# Side-chain swaps in a nanobody against a LytTR family regulator

The target is a LytTR family transcriptional regulator from Taibaiella lutea, possibly a single domain of it: MSNDTTNKSFSRHLENNRELFIKTGVRYEKLDLTNLLFVQTEGKYIALHFKDGKRLLRVSLVNFLKESSHLNLIRIHKGFAINTDYINSYTSQEVTVLDNEIPIGRSYKGNWVNYLNKTNKKNLGR

The starting binder is a nanobody (VHH): DVQLVESGGGVVQPGGSLRLSCVASGYTSNIFSMGWYRQAPGKEREKVAHIWGSSYTGYADSAKGRFTISRDESKNTVYLQMNSLRPEDTAAYYCRAQTTGRTGSYWGQGTLVTVSS

Co-folded model of the target and the binder:
Amino acid sequence: MSNDTTNKSFSRHLENNRELFIKTGVRYEKLDLTNLLFVQTEGKYIALHFKDGKRLLRVSLVNFLKESSHLNLIRIHKGFAINTDYINSYTSQEVTVLDNEIPIGRSYKGNWVNYLNKTNKKNLGR
Amino acid sequence: DVQLVESGGGVVQPGGSLRLSCVASGYTSNIFSMGWYRQAPGKEREKVAHIWGSSYTGYADSAKGRFTISRDESKNTVYLQMNSLRPEDTAAYYCRAQTTGRTGSYWGQGTLVTVSS
């Protein structure tokens, strides 16, 4: 009978899952994603927009989202992913993340609608 | 801190054109979008156009097809090209920059556009 030591570590990790290591060139850098509001593409970089500032990383938005799949990030535009924990309001064309107006891209309306459907079912069916 | 200075307003006849400019200075590296708003006497301030990055744009219905927002990244400048102007476009036009951080938003002082026959 195998000892399941990963279960205890996994539980504590999941409770504090705001940090990750991400490859930037040949180096892995530790990121603290506390208060991350949204992510924007910026040339060869992505800009991580926090409540208190911005950090640039030389990784693609696609790869960043893969490495941060444990967070509540959804891609709503070719150039933007948002943290759903900070959504204040929305229209058919944009989402307000705290006080930041982020556009909804035509090709990404499906992601946004899917999020709304899941959130509405959660609120209503619970 | 970001400072915004608008220019290019003036008086024009219906059907005419104007080009507004907004120059950003200070800590501009945290700006993620810039846009134009307008306020006519007795009305609420309304969004006219927004630009995120260099090419992602959005327009109010009243502006679509007539106004074009653009950005010159080398000059930290955003433009609003206004064509086919109408009397109802008469307003004070304000530049807005959105930043991440505690302030979140900065406004220029405005530039007046008057469209009259």

The site lies on target strands and neighbouring loops. It combines hydrophobic residues (Phe38, Phe80, Ile102, Pro103) with charged ones (Lys54, Lys78, Glu94, Glu101). Numbering is sequential along each chain and follows no antibody scheme.

All structures and outcomes here are predictions, with no affinity measurements behind them. Each variant is made from the best design so far, called the template, and compared with it.

## W52N

Q: What happens when asparagine replaces Trp52 in the binder's CDR2?

A: The swap is predicted to impair binding and is dropped. Trp52 rests against target Phe80, Glu101 and Pro103 and hydrogen-bonds to the Glu101 backbone. The variant has no reliable modelled position, but a small amide probably cannot cover this largely hydrophobic patch.

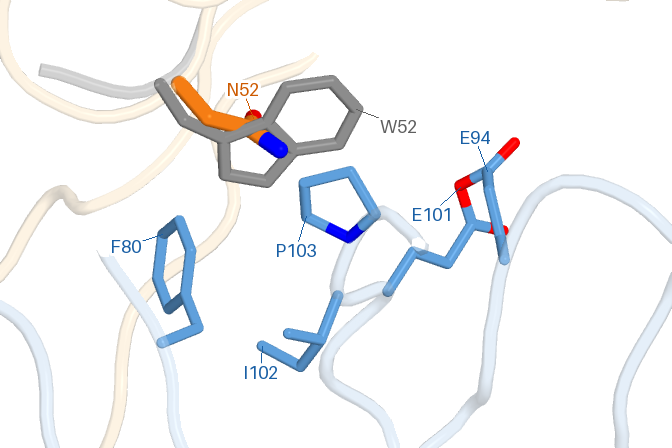
W52N, with the old side chain in gray, the new one in orange and target residues, including Phe80, Glu101 and Pro103, in blue. Only one of the repeated predictions is pictured each time, with dashes for its possible hydrogen bonds; the text counts only contacts that most of the models share.

## F32K

Q: How does lysine fare in place of Phe32 in CDR1?

A: It comes out behind in the prediction, so Phe32 stays. The ring lies against target Phe38, Asn100 and Ile102. Lysine's contacts are uncertain, though putting a charge among these mostly nonpolar neighbours is likely to be costly.

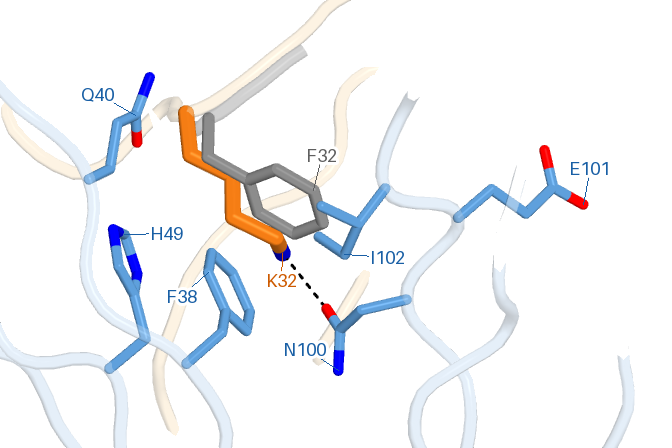
F32K beside target Phe38, Asn100 and Ile102.

## R102N

Q: What does asparagine do in place of Arg102 in CDR3?

A: Predicted binding is about the same, and the template stands. Arg102 only grazes target Lys51, and asparagine makes no lasting contact, so there seems little to lose.

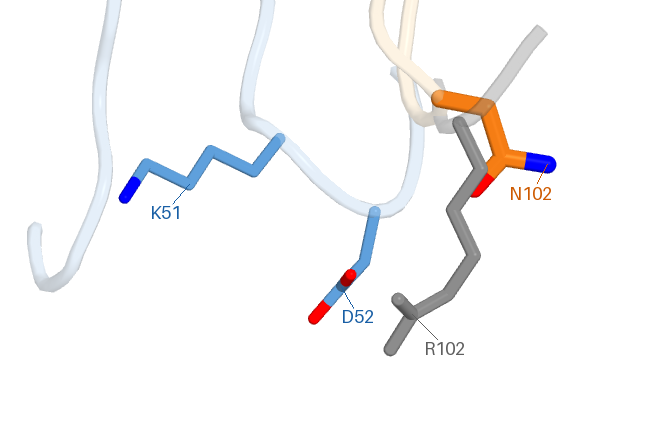
R102N near target Lys51 and Asp52.

## F32H/R102M

Q: What if CDR1 takes histidine at 32 and CDR3 takes methionine at 102?

A: The pair comes out about level in the prediction and is not adopted. His32 keeps contact with target Phe38 and Asn100, trades Ile102 for His49, and adds a hydrogen bond to Asn100. Methionine, like arginine, just brushes target Lys51. Histidine's flat ring may preserve much of what phenylalanine provides.

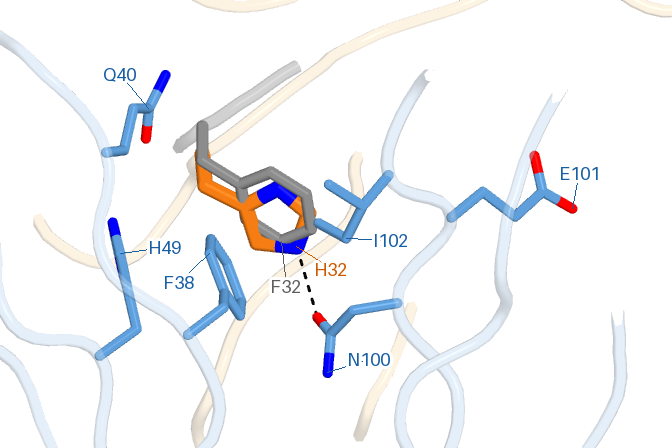
F32H with target Phe38, His49, Asn100 and Ile102.

## W52R/R102K

Q: How does arginine at CDR2 position 52 perform alongside lysine at CDR3 position 102?

A: This variant is inferior by the score and is set aside. It cannot be placed on the target with confidence. Losing tryptophan's packing against target Phe80 and Pro103 seems a likelier cause than the conservative change at 102, although the swaps are not separated here.

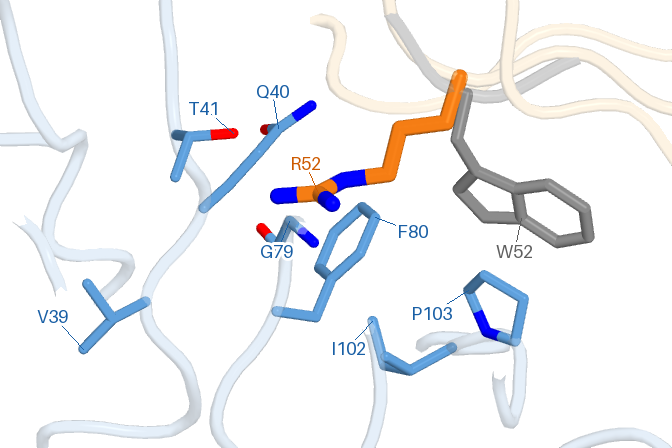
W52R, laid onto the template's pose, with target Phe80, Ile102 and Pro103.

## T100A

Q: What follows from trimming Thr100 in CDR3 to alanine?

A: The swap is expected to enhance affinity, and this variant becomes the template. Both residues sit against target Phe38 and His49, so the contacts alone do not explain the gain. Perhaps a methyl group fits these rings more easily than a branched side chain whose hydroxyl must shed water.

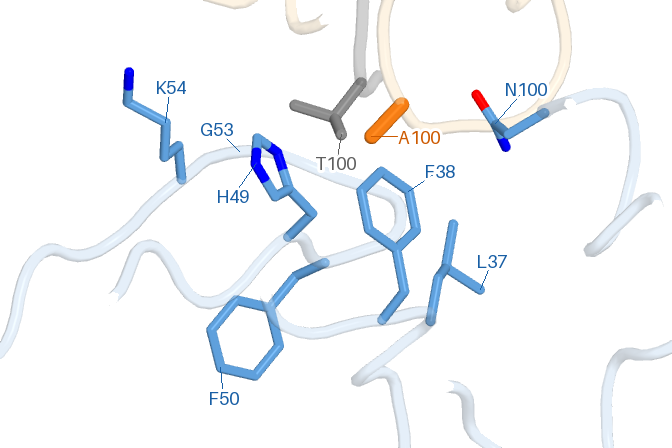
T100A beside target Phe38 and His49.

## G101L

Q: What is the effect of leucine in place of Gly101 in CDR3?

A: Leucine is predicted to impair binding, so glycine remains. In the template, glycine lightly touches target Leu37, Phe50, Lys51, Asp99 and Asn100. The variant yields no dependable pose; a side chain may crowd this spot or restrict the loop's backbone.

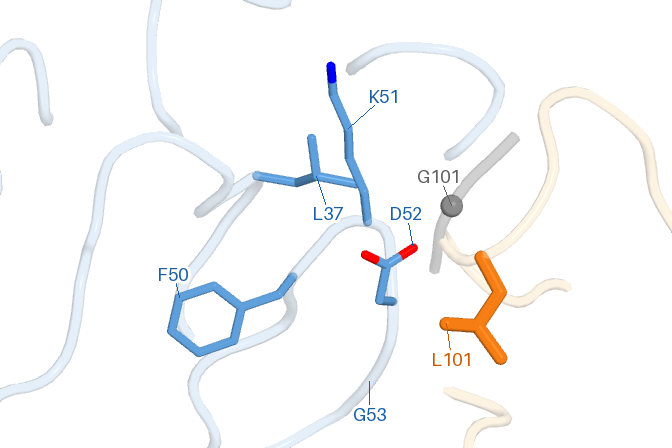
G101L, laid onto the template's pose, near target Leu37, Phe50 and Lys51.

## Y56M

Q: How does methionine compare with Tyr56 in CDR2?

A: Methionine comes out behind in the prediction and is not kept. Tyrosine hydrogen-bonds to target Thr41 and leans on His77 and Gly79. Methionine meets target His77 and Phe80 but lacks that bond, which may contribute to the setback in this template.

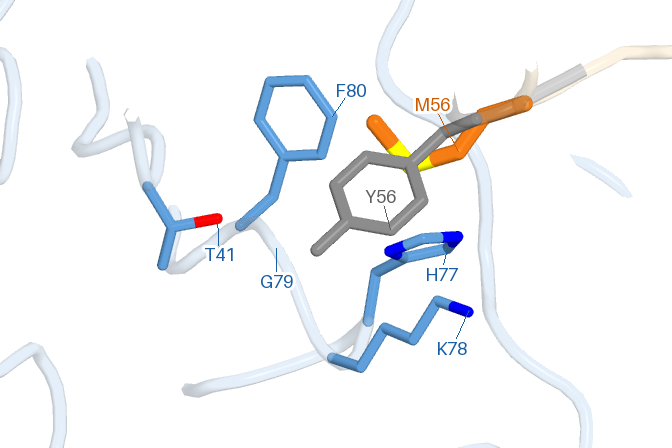
Y56M with target Thr41, His77, Gly79 and Phe80.

## F32D

Q: What happens with aspartate at CDR1 position 32?

A: It is expected to reduce affinity sharply, and the template is unchanged. The ring that meets target Phe38, Asn100 and Ile102 is gone, and no trustworthy pose emerges. A short carboxylate probably loses packing and resists burial, consistent with rings faring better here than charged chains.

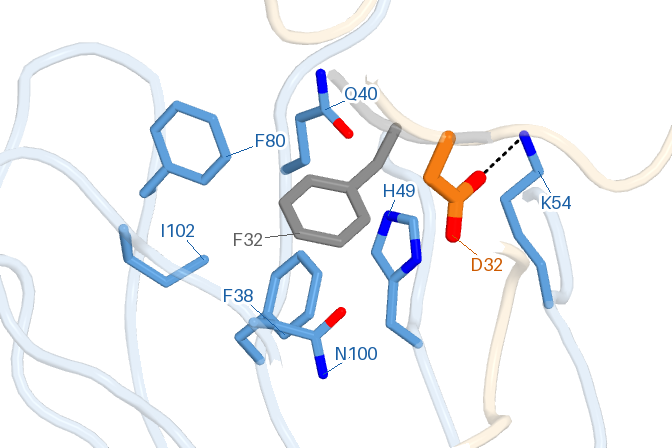
F32D among target Phe38, Asn100 and Ile102.

## G101N/G104N

Q: What if CDR3 glycines 101 and 104 both become asparagine?

A: By the score the variant is inferior, so both glycines stay. Gly101 skims the target around Leu37 and Lys51, while Gly104 has no stable contact. Where the asparagines would sit is unclear. Either could disturb the loop, since glycine allows backbone angles that other residues reach less easily.

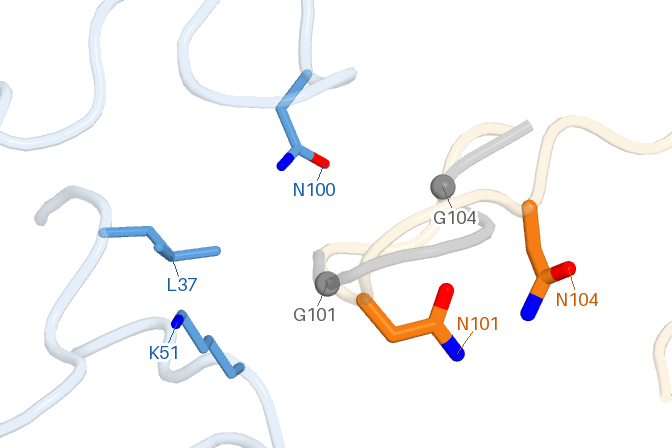
G101N/G104N with target Leu37, Lys51 and Asn100.

## N30V/Y56N

Q: How do valine at CDR1 position 30 and asparagine at CDR2 position 56 fare together?

A: They are predicted to impair binding, and neither is carried forward. Asn30 only brushes target Lys54, whereas Tyr56 engages target Thr41, His77 and Gly79. Shrinking the tyrosine may matter more, but with two swaps and no convincing pose the cause stays open.

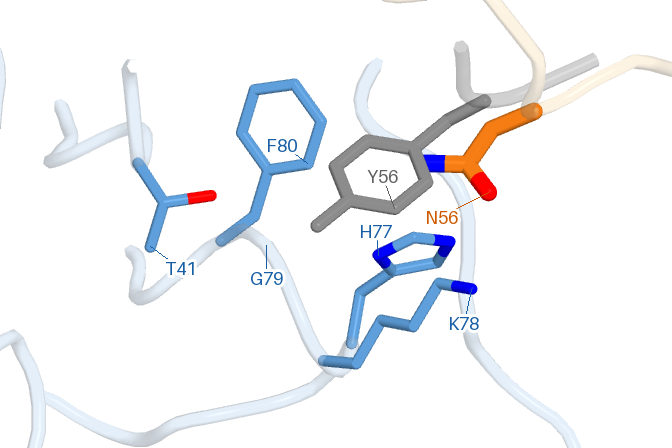
Y56N near target Thr41, His77 and Gly79.

## W52Y

Q: What does tyrosine do in place of Trp52 in CDR2?

A: It comes out far ahead in the prediction and joins T100A in the template. Tyr52 keeps the packing against target Phe80 and Pro103 but gives up the hydrogen bond to the target's Glu101 backbone. Binder Lys47 also loses its salt bridge to that glutamate.

In exchange, binder Phe32 reaches target Phe80, and binder Thr99 gains a backbone hydrogen bond to target Asn100. The smaller aromatic ring plausibly lets the other loops settle closer, outweighing the lost polar contacts.

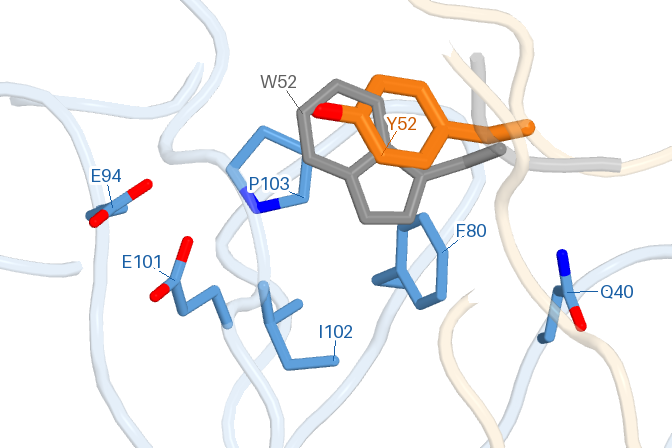
W52Y beside target Phe80, Glu101 and Pro103.

## G101E

Q: What comes of putting glutamate at CDR3 position 101?

A: The result is far inferior by the score and is discarded. Glycine's light contacts with target Leu37, Phe50, Lys51, Asp52 and Asn100 give way to packing against Gly53. Binder Lys47 regains its salt bridge to target Glu101, but binder Thr99 loses its bond to target Asn100. This suggests that the added side chain pushes CDR3 out of place.

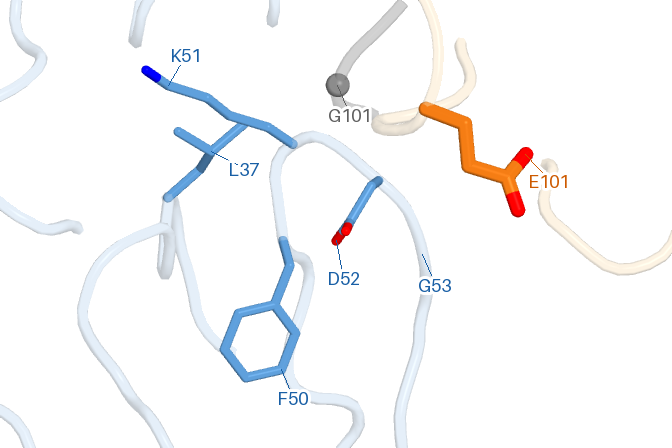
G101E with target Lys51, Asp52 and Gly53.

## Q98H/G101M

Q: What if CDR3 carries histidine at 98 and methionine at 101?

A: The pair is expected to reduce affinity greatly, so the template stands. Binder Gln98 lies against target Glu101 and hydrogen-bonds to its backbone, while binder Gly101 grazes the surface around target Leu37. The variant's placement is unresolved. Losing glycine has been unfavourable before, so the cost of changing Gln98 cannot be singled out.

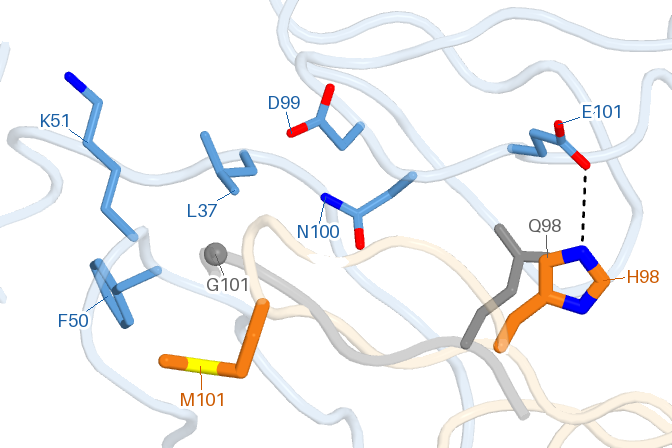
Q98H/G101M near target Leu37, Lys51, Asn100 and Glu101.

## S29Y/Y56L

Q: How do tyrosine at CDR1 position 29 and leucine at CDR2 position 56 perform together?

A: They are predicted to improve binding, and both enter the template. Tyr29 keeps serine's backbone hydrogen bond to target Lys54 and adds packing against it; a ring suits lysine's long hydrocarbon stem. Tyr56 by now contacts target His77, Lys78 and Gly79 without bonding to Thr41, and leucine retains only Lys78. The tyrosine may have become easier to replace, but neither swap can take the credit alone.

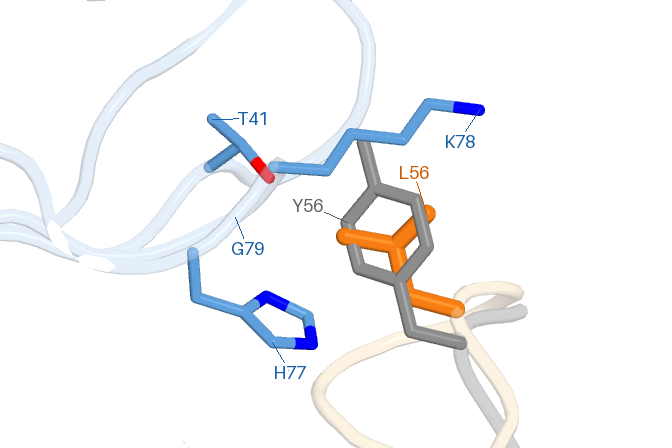
Y56L beside target His77, Lys78 and Gly79.

## R102K

Q: What does lysine alone do at CDR3 position 102?

A: Expected affinity hardly changes, and arginine stays. Arg102 now rests on target Leu98, whereas lysine only skims Leu98 and Asp99. That packing apparently contributes little.

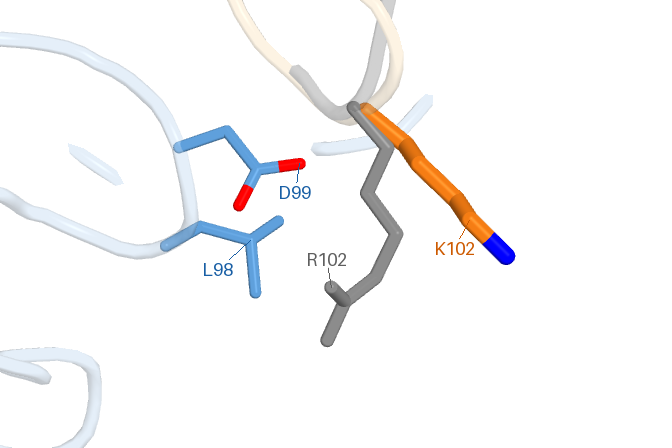
R102K with target Leu98 and Asp99.

## The final design

The best design carries S29Y/W52Y/Y56L/T100A. It comes out far ahead of the start in the prediction, with moderate confidence in its modelled interface.

Its sequence is: DVQLVESGGGVVQPGGSLRLSCVASGYTYNIFSMGWYRQAPGKEREKVAHIYGSSLTGYADSAKGRFTISRDESKNTVYLQMNSLRPEDTAAYYCRAQTAGRTGSYWGQGTLVTVSS

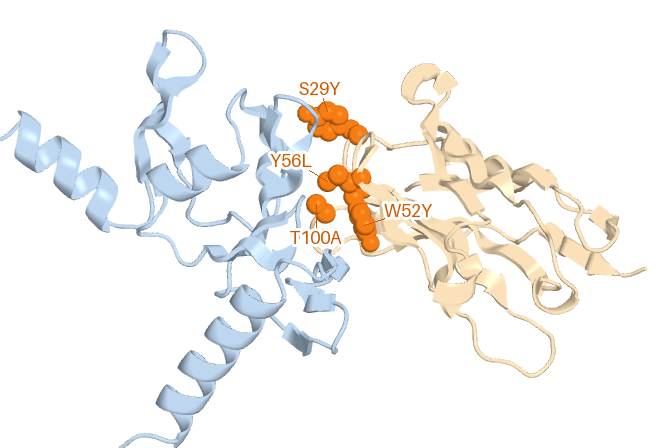
The whole final complex, with the target in pale blue, the binder in pale orange and the S29Y/W52Y/Y56L/T100A side chains as orange spheres.

## What this target wants from a binder

The predictions favor rings over the target's hydrophobic patch: phenylalanine at binder position 32 against target Phe38, Phe80 and Ile102, and tyrosine at 52 against target Phe80 and Pro103. Histidine appears tolerable at 32. Binder Tyr29 and Leu56, favored as a pair, lie against target Lys54 and Lys78.

In CDR3, they favor small residues: alanine at 100, facing target Phe38 and His49, and glycine at 101. Binder Thr99 and Gly101 make backbone hydrogen bonds to target Asn100, and binder Gln98 bonds to the backbone of target Glu101. Salt bridges join binder Arg96 to target Glu101 and binder Lys47 to target Glu94, though no swap tests those two binder residues. Binder position 102 tolerates several side chains.

The predictions argue against lysine or aspartate at binder position 32, against giving up the aromatic ring at 52, and against adding a side chain at 101.